Biochemist: The target is a C-type lectin domain-containing protein from the fish family Serrasalmidae: ILVYVKMTSTKAMQQGWTFFKTSMYFISTGGKSWSESRQDCKGRGADLVIINDREEQNFTEILRRGKRAWIGLTDSEKEGVWKWVDGSALTTTFWGHSEPNSNAGDEDCVVTGEGSDPVKNWADYPCNDRIVWICEKSIFNSGVLE

The starting design is a 77-residue minibinder: KIKEAKKEVSGYDVTVFANDKGEYAANIKDKKDGTIYVAAVDLDDKDTLTLLNQIKNVKLTKDDVQEIKDFIKEKFQ

How does it sit?

Structural biologist: All structures and binding effects here come from a model's calculations, not from measurement. The binder's strands cover a largely nonpolar patch: N19, E23 and A25 lie against the target's F140, V38 against its F19, and A40 against its L145. The binder's F17 and N27 meet the target's K21, with which binder E4 forms a salt bridge.

A binder loop also follows the target's N-terminal segment. Its L49 and L51 make backbone hydrogen bonds along target Y4, K6 and T8, while its L52 rests on target F19, I139 and V144.

Biochemist: What does N19→R do to the binder?

Structural biologist: It is predicted to weaken binding. Arginine keeps asparagine's contact with the target's F140 and adds a hydrogen bond to the target's N141. The contacts don't explain the loss, but they show that an extra hydrogen bond need not pay.

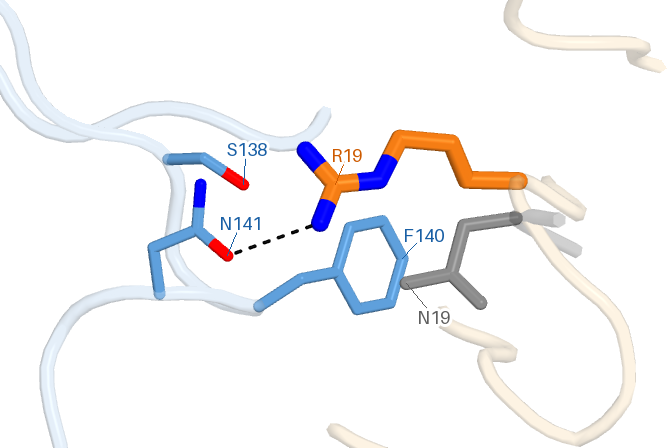
N19→R beside target S138, F140 and N141, with the old side chain gray, the new one orange and target residues blue. In every panel, a dashed line is a polar contact in that particular model; only those that persist from model to model count as bonds in the text.

Biochemist: And T48→S, in the loop?

Structural biologist: That scores below the starting design. Threonine lies against the target's Y4 and K6, whereas serine leaves the complex without a reliable pose. Threonine's methyl group may supply packing or restrain the loop, though that is an inference.

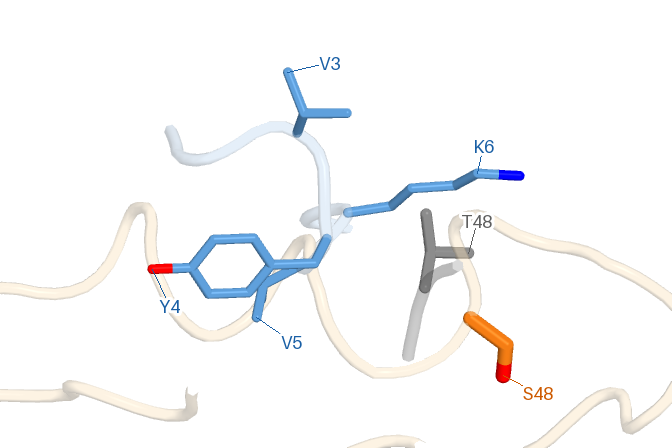
T48→S laid onto the earlier pose, with target V3, Y4, V5 and K6.

Biochemist: How about L49→I?

Structural biologist: The calculation finds little difference, so we keep leucine. Both residues hydrogen-bond to the target's Y4 and K6 through the backbone, a pairing that seems to tolerate either side-chain shape.

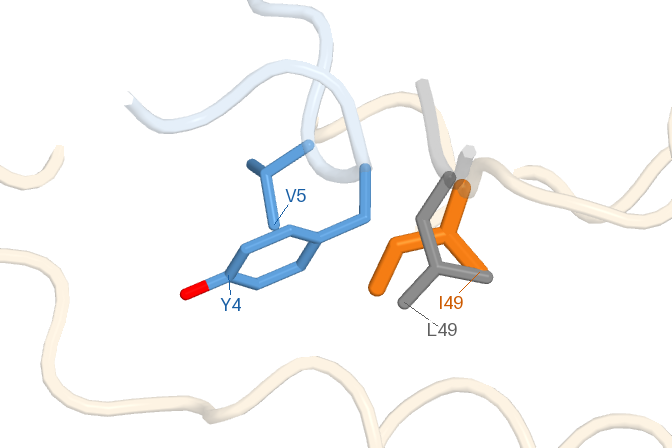
L49→I with target Y4 and V5.

Biochemist: What about T50→D?

Structural biologist: It is expected to reduce affinity. Threonine only grazes the target's K6 and T8; aspartate holds no steady contact, and the binder adopts a different pose. A charge here may disturb the backbone pairing on either side.

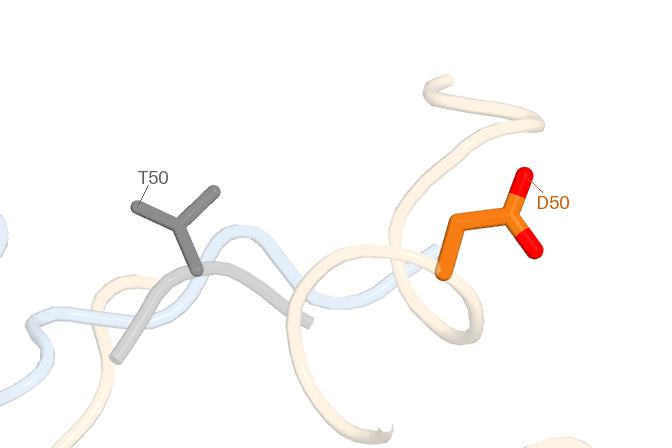
T50→D with the old binder laid onto the new pose and no target residue near enough to draw.

Biochemist: Suppose we combine E4→Y/L49→W/T61→V?

Structural biologist: That mutant is strongly disfavored by the calculation, and its placement is uncertain. It removes the acid that pairs with the target's K21, puts a bulky ring in the backbone-paired loop, and alters a residue skimming the target's Y4. The blame can't be divided among them.

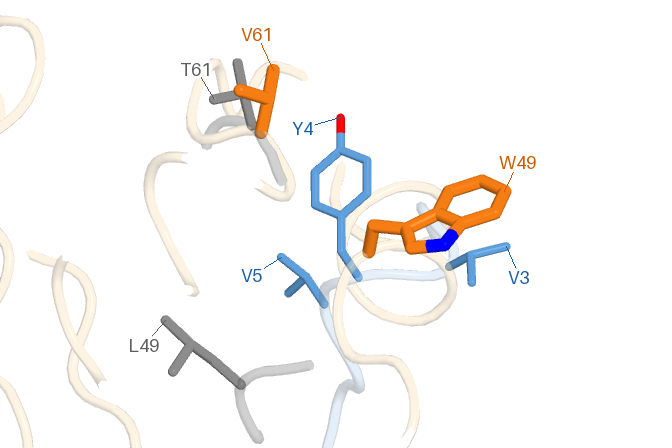
L49→W and T61→V laid onto the earlier pose, with target V3, Y4 and V5.

Biochemist: And K32→E/I36→T/D47→S?

Structural biologist: This one scores above the starting design and becomes the running best. Binder positions 32 and 36 have no steady target contact before or after, and 47 still just brushes the target's V3 and Y4. Elsewhere, binder A25 gains contact with target I139, while binder D45 loses its salt bridge to target K6. This mutant alone can't say which mutation helps.

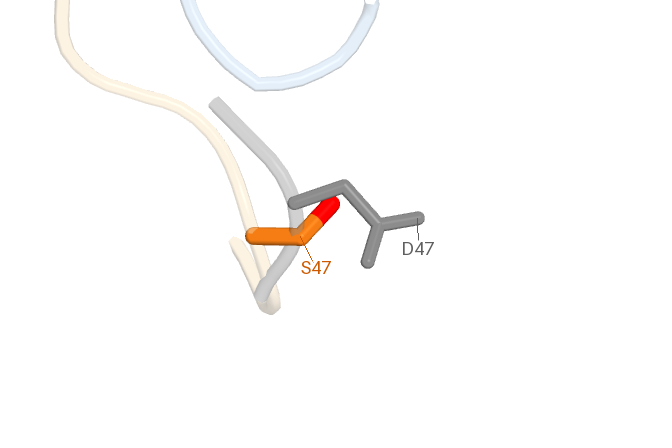
D47→S, with no target residue near enough to draw.

Biochemist: What happens with the reversal, S47→D?

Structural biologist: It is inferior by the score, so serine stays. That isolates a contribution from position 47, at least alongside the other two mutations. Both residues make only glancing contact with the target's V3 and Y4, leaving the reason unclear; perhaps the loop prefers a neutral residue here.

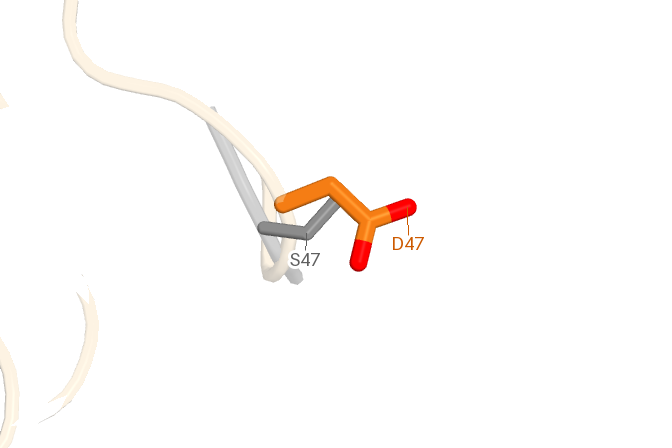
S47→D, with no target residue close enough to show.

Biochemist: Back on the strands, what does A40→L do?

Structural biologist: It is expected to enhance affinity, and it joins the running best. Alanine reaches only the target's L145, while leucine also reaches I139 and F140, plausibly filling space among these hydrophobic side chains. Binder T50 now meets target L145 and binder Q54 meets target M13, although binder A25 and N53 ease away from target I139 and F19, respectively.

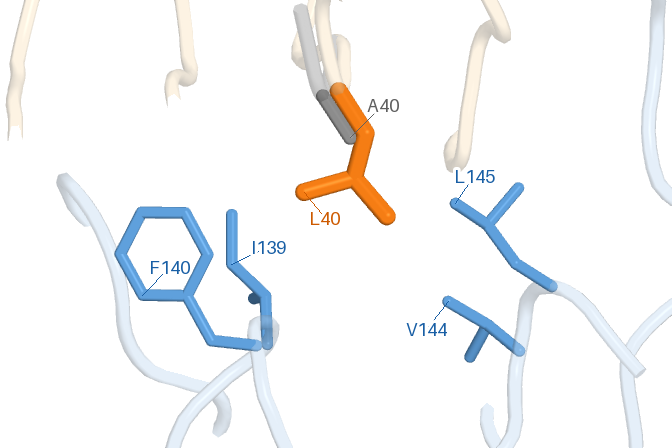
A40→L with target I139, F140, V144 and L145.

Biochemist: What about E23→V/Y24→K/N27→D?

Structural biologist: It scores far below the running best, with no dependable pose. In the running best, binder E23 lies on the target's F140, binder Y24 grazes it, and binder N27 hydrogen-bonds to the backbone of target K21. Aspartate lacks asparagine's side-chain hydrogen-bond donor, which could matter, but the mutations aren't separated.

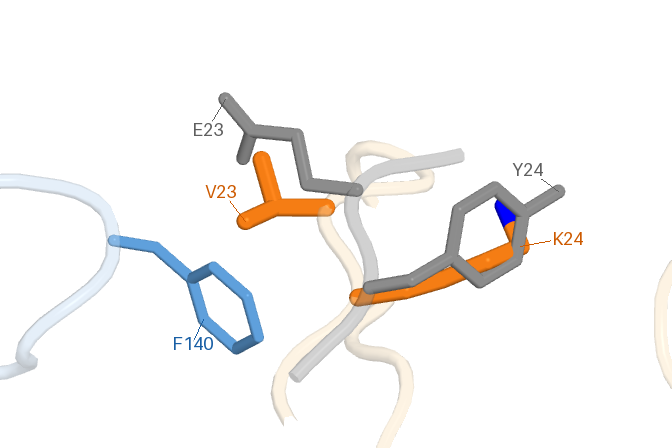
E23→V and Y24→K laid onto the earlier pose, with target F140.

Biochemist: How does N53→F fare?

Structural biologist: Predicted binding is essentially unchanged, and asparagine stays. The ring settles against the target's M13 and F19, which asparagine only brushes. However, binder Q54 trades target M13 for M7, and binder L60 loses a backbone hydrogen bond to target Y4. The gains and losses may cancel.

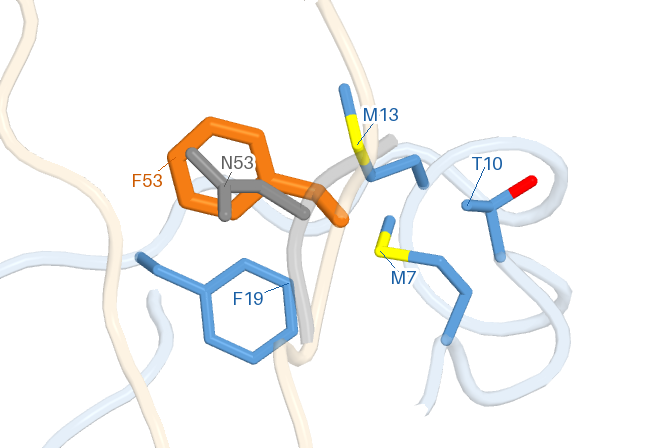
N53→F with target M7, T10, M13 and F19.

Biochemist: And T50→D, now that the binder carries L40?

Structural biologist: Again the calculation disfavors it. Threonine now rests on the target's L145, and aspartate gives that up. The pose shifts, binder L49 loses its backbone bond to target Y4, and binder L51 and Q54 leave target M7 and M13, respectively. In both backgrounds, aspartate appears to unsettle the way the binder docks.

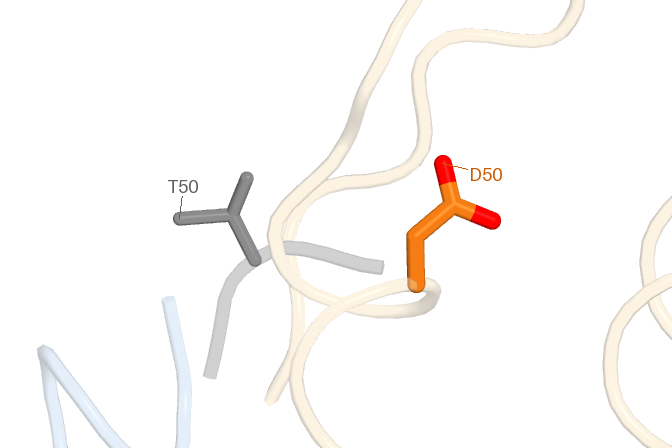
T50→D with the previous binder laid onto the new pose and no target residue close enough to show.

Biochemist: What of N19→T/E23→R/L40→Q?

Structural biologist: That is predicted to weaken binding greatly. Binder T19 and R23 still lie on the target's F140, and R23 and Q40 add hydrogen bonds to the backbone of target F140 and I139, respectively. But glutamine loses leucine's packing against both, and binder L52 and Q54 lose target V144 and M13. Polar bonds may be a poor exchange for hydrophobic contact here, though no single mutation is isolated.

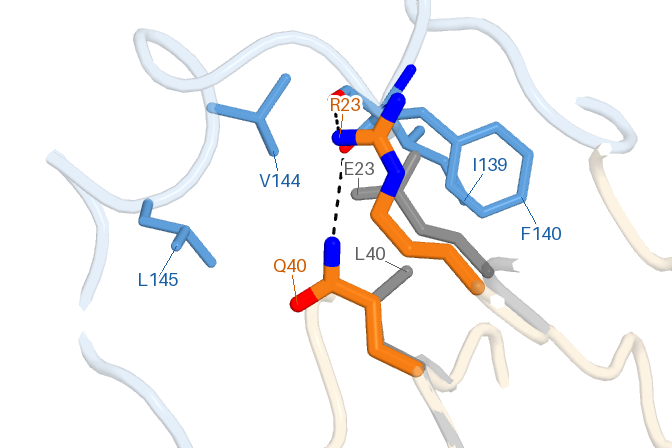
L40→Q and E23→R with target I139, F140, V144 and L145.

Biochemist: And E4→Q/L51→R/V65→L?

Structural biologist: It is far inferior by the score, and the pose is different. Binder Q4 hydrogen-bonds to the target's K21, which E4 hardly reaches in the running best. But binder L51's packing on target V5 and M7 disappears, along with its backbone bonds to target K6 and T8; arginine merely skims target L2 and V3. Position 65 also loses the target's Y4. A charge at a hydrophobic loop position is a plausible culprit, but only one candidate.

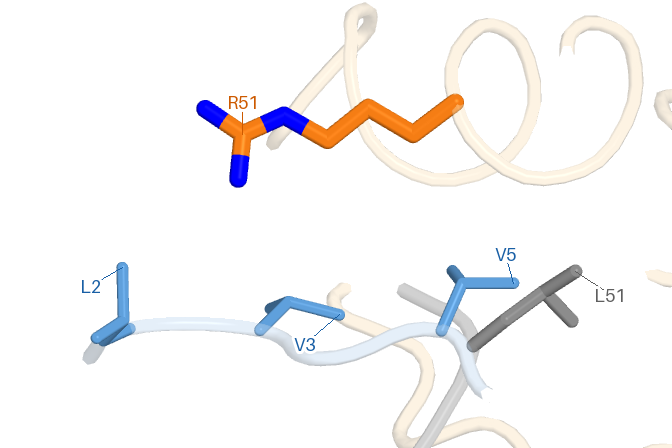
L51→R with the old binder laid onto the new pose, showing target L2, V3 and V5.

Biochemist: What does L49→A do?

Structural biologist: Expected affinity is reduced. Alanine only grazes the target's Y4 and V5, the backbone pairing at 49 is lost, and the pose shifts. Binder L51 loses its bond to target K6 and its contact with M7, and binder L52 leaves target V144. Since isoleucine is tolerated, a sizeable aliphatic side chain probably helps hold this backbone in place.

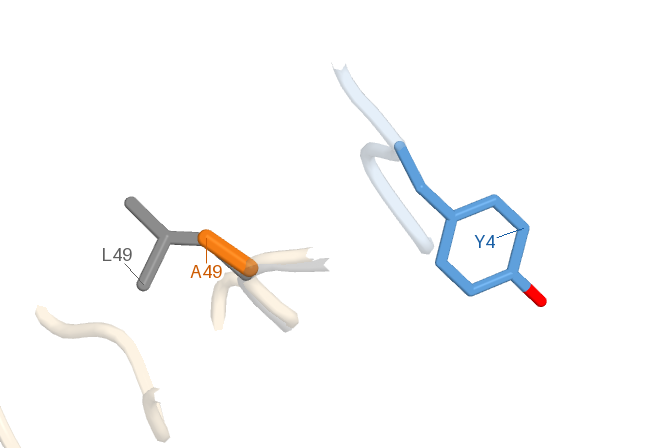
L49→A with target Y4.

Biochemist: How about E23→D/I55→F/V65→A?

Structural biologist: It scores about level with the running best and isn't carried forward. Aspartate still lies on the target's F140, and phenylalanine, like isoleucine, scarcely reaches the target's M7. Alanine gives up target Y4 and just skims V5, while binder L52 and Q54 lose target V144 and M13. Those contacts seem dispensable in this combination, though opposing effects could be hidden.

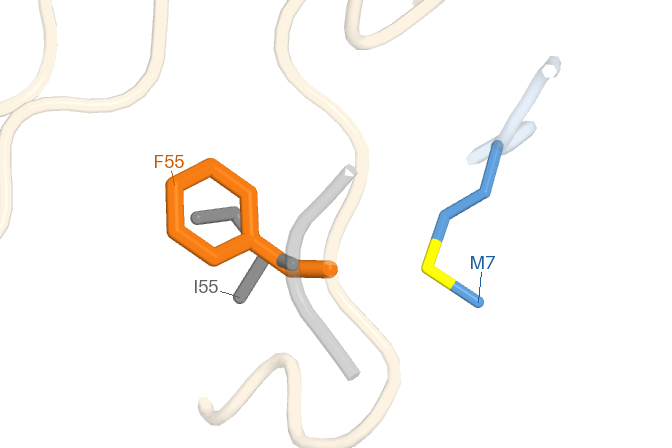
I55→F with target M7.

Biochemist: And N57→P?

Structural biologist: The calculation favors it, making this mutant the running best. Neither residue has a steady target contact. Binder N53 regains the target's F19, while binder L60 loses its backbone bond to target Y4. Proline may restrict the loop to a useful shape, but the contacts don't establish that.

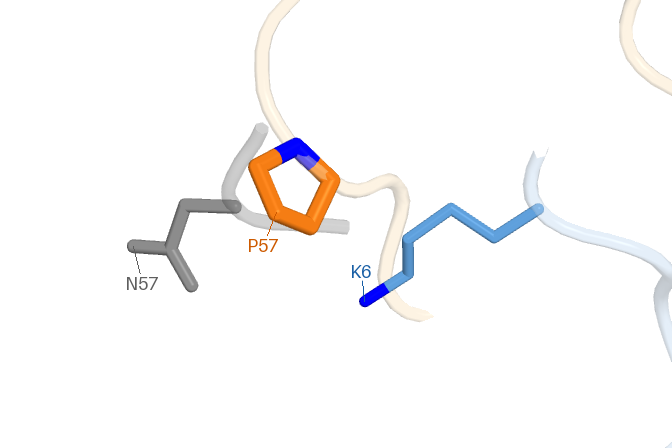
N57→P with target K6.

Biochemist: Which design comes out best overall?

Structural biologist: The one carrying K32→E/I36→T/A40→L/D47→S/N57→P. It scores far above the start, with a confidently predicted interface: KIKEAKKEVSGYDVTVFANDKGEYAANIKDKEDGTTYVALVDLDDKSTLTLLNQIKPVKLTKDDVQEIKDFIKEKFQ

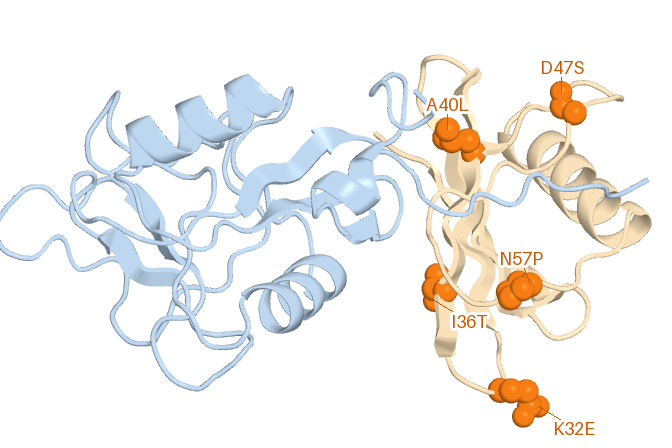
The final complex, target pale blue and binder pale orange, with side chains that differ from the start as orange spheres.

Biochemist: So what does this target want from a binder?

Structural biologist: The predictions favor hydrophobic coverage of the target's F19, I139, F140, V144 and L145. Leucine at binder position 40 is the clearest case, supported by V38 and L52. Binder N19, E23 and A25 surround target F140, and binder N53 meets target M13 and F19. At the target's K21, the best design offers packing from F17, a salt bridge from E4 and a hydrogen bond from N27, although none is tested alone.

In the binder's loop, the predictions favor serine at 47, threonine at 48 against target Y4, leucine or isoleucine at 49, threonine at 50 and proline at 57. Several of these have little direct contact in the final model, so their value may lie in shaping the loop.

The calculations argue against aspartate at binder positions 47 and 50, smaller side chains at 48 and 49, and arginine at 19. Less certainly, since the evidence comes from combined mutations, they discourage polar or charged replacements for the binder's L40 and L51.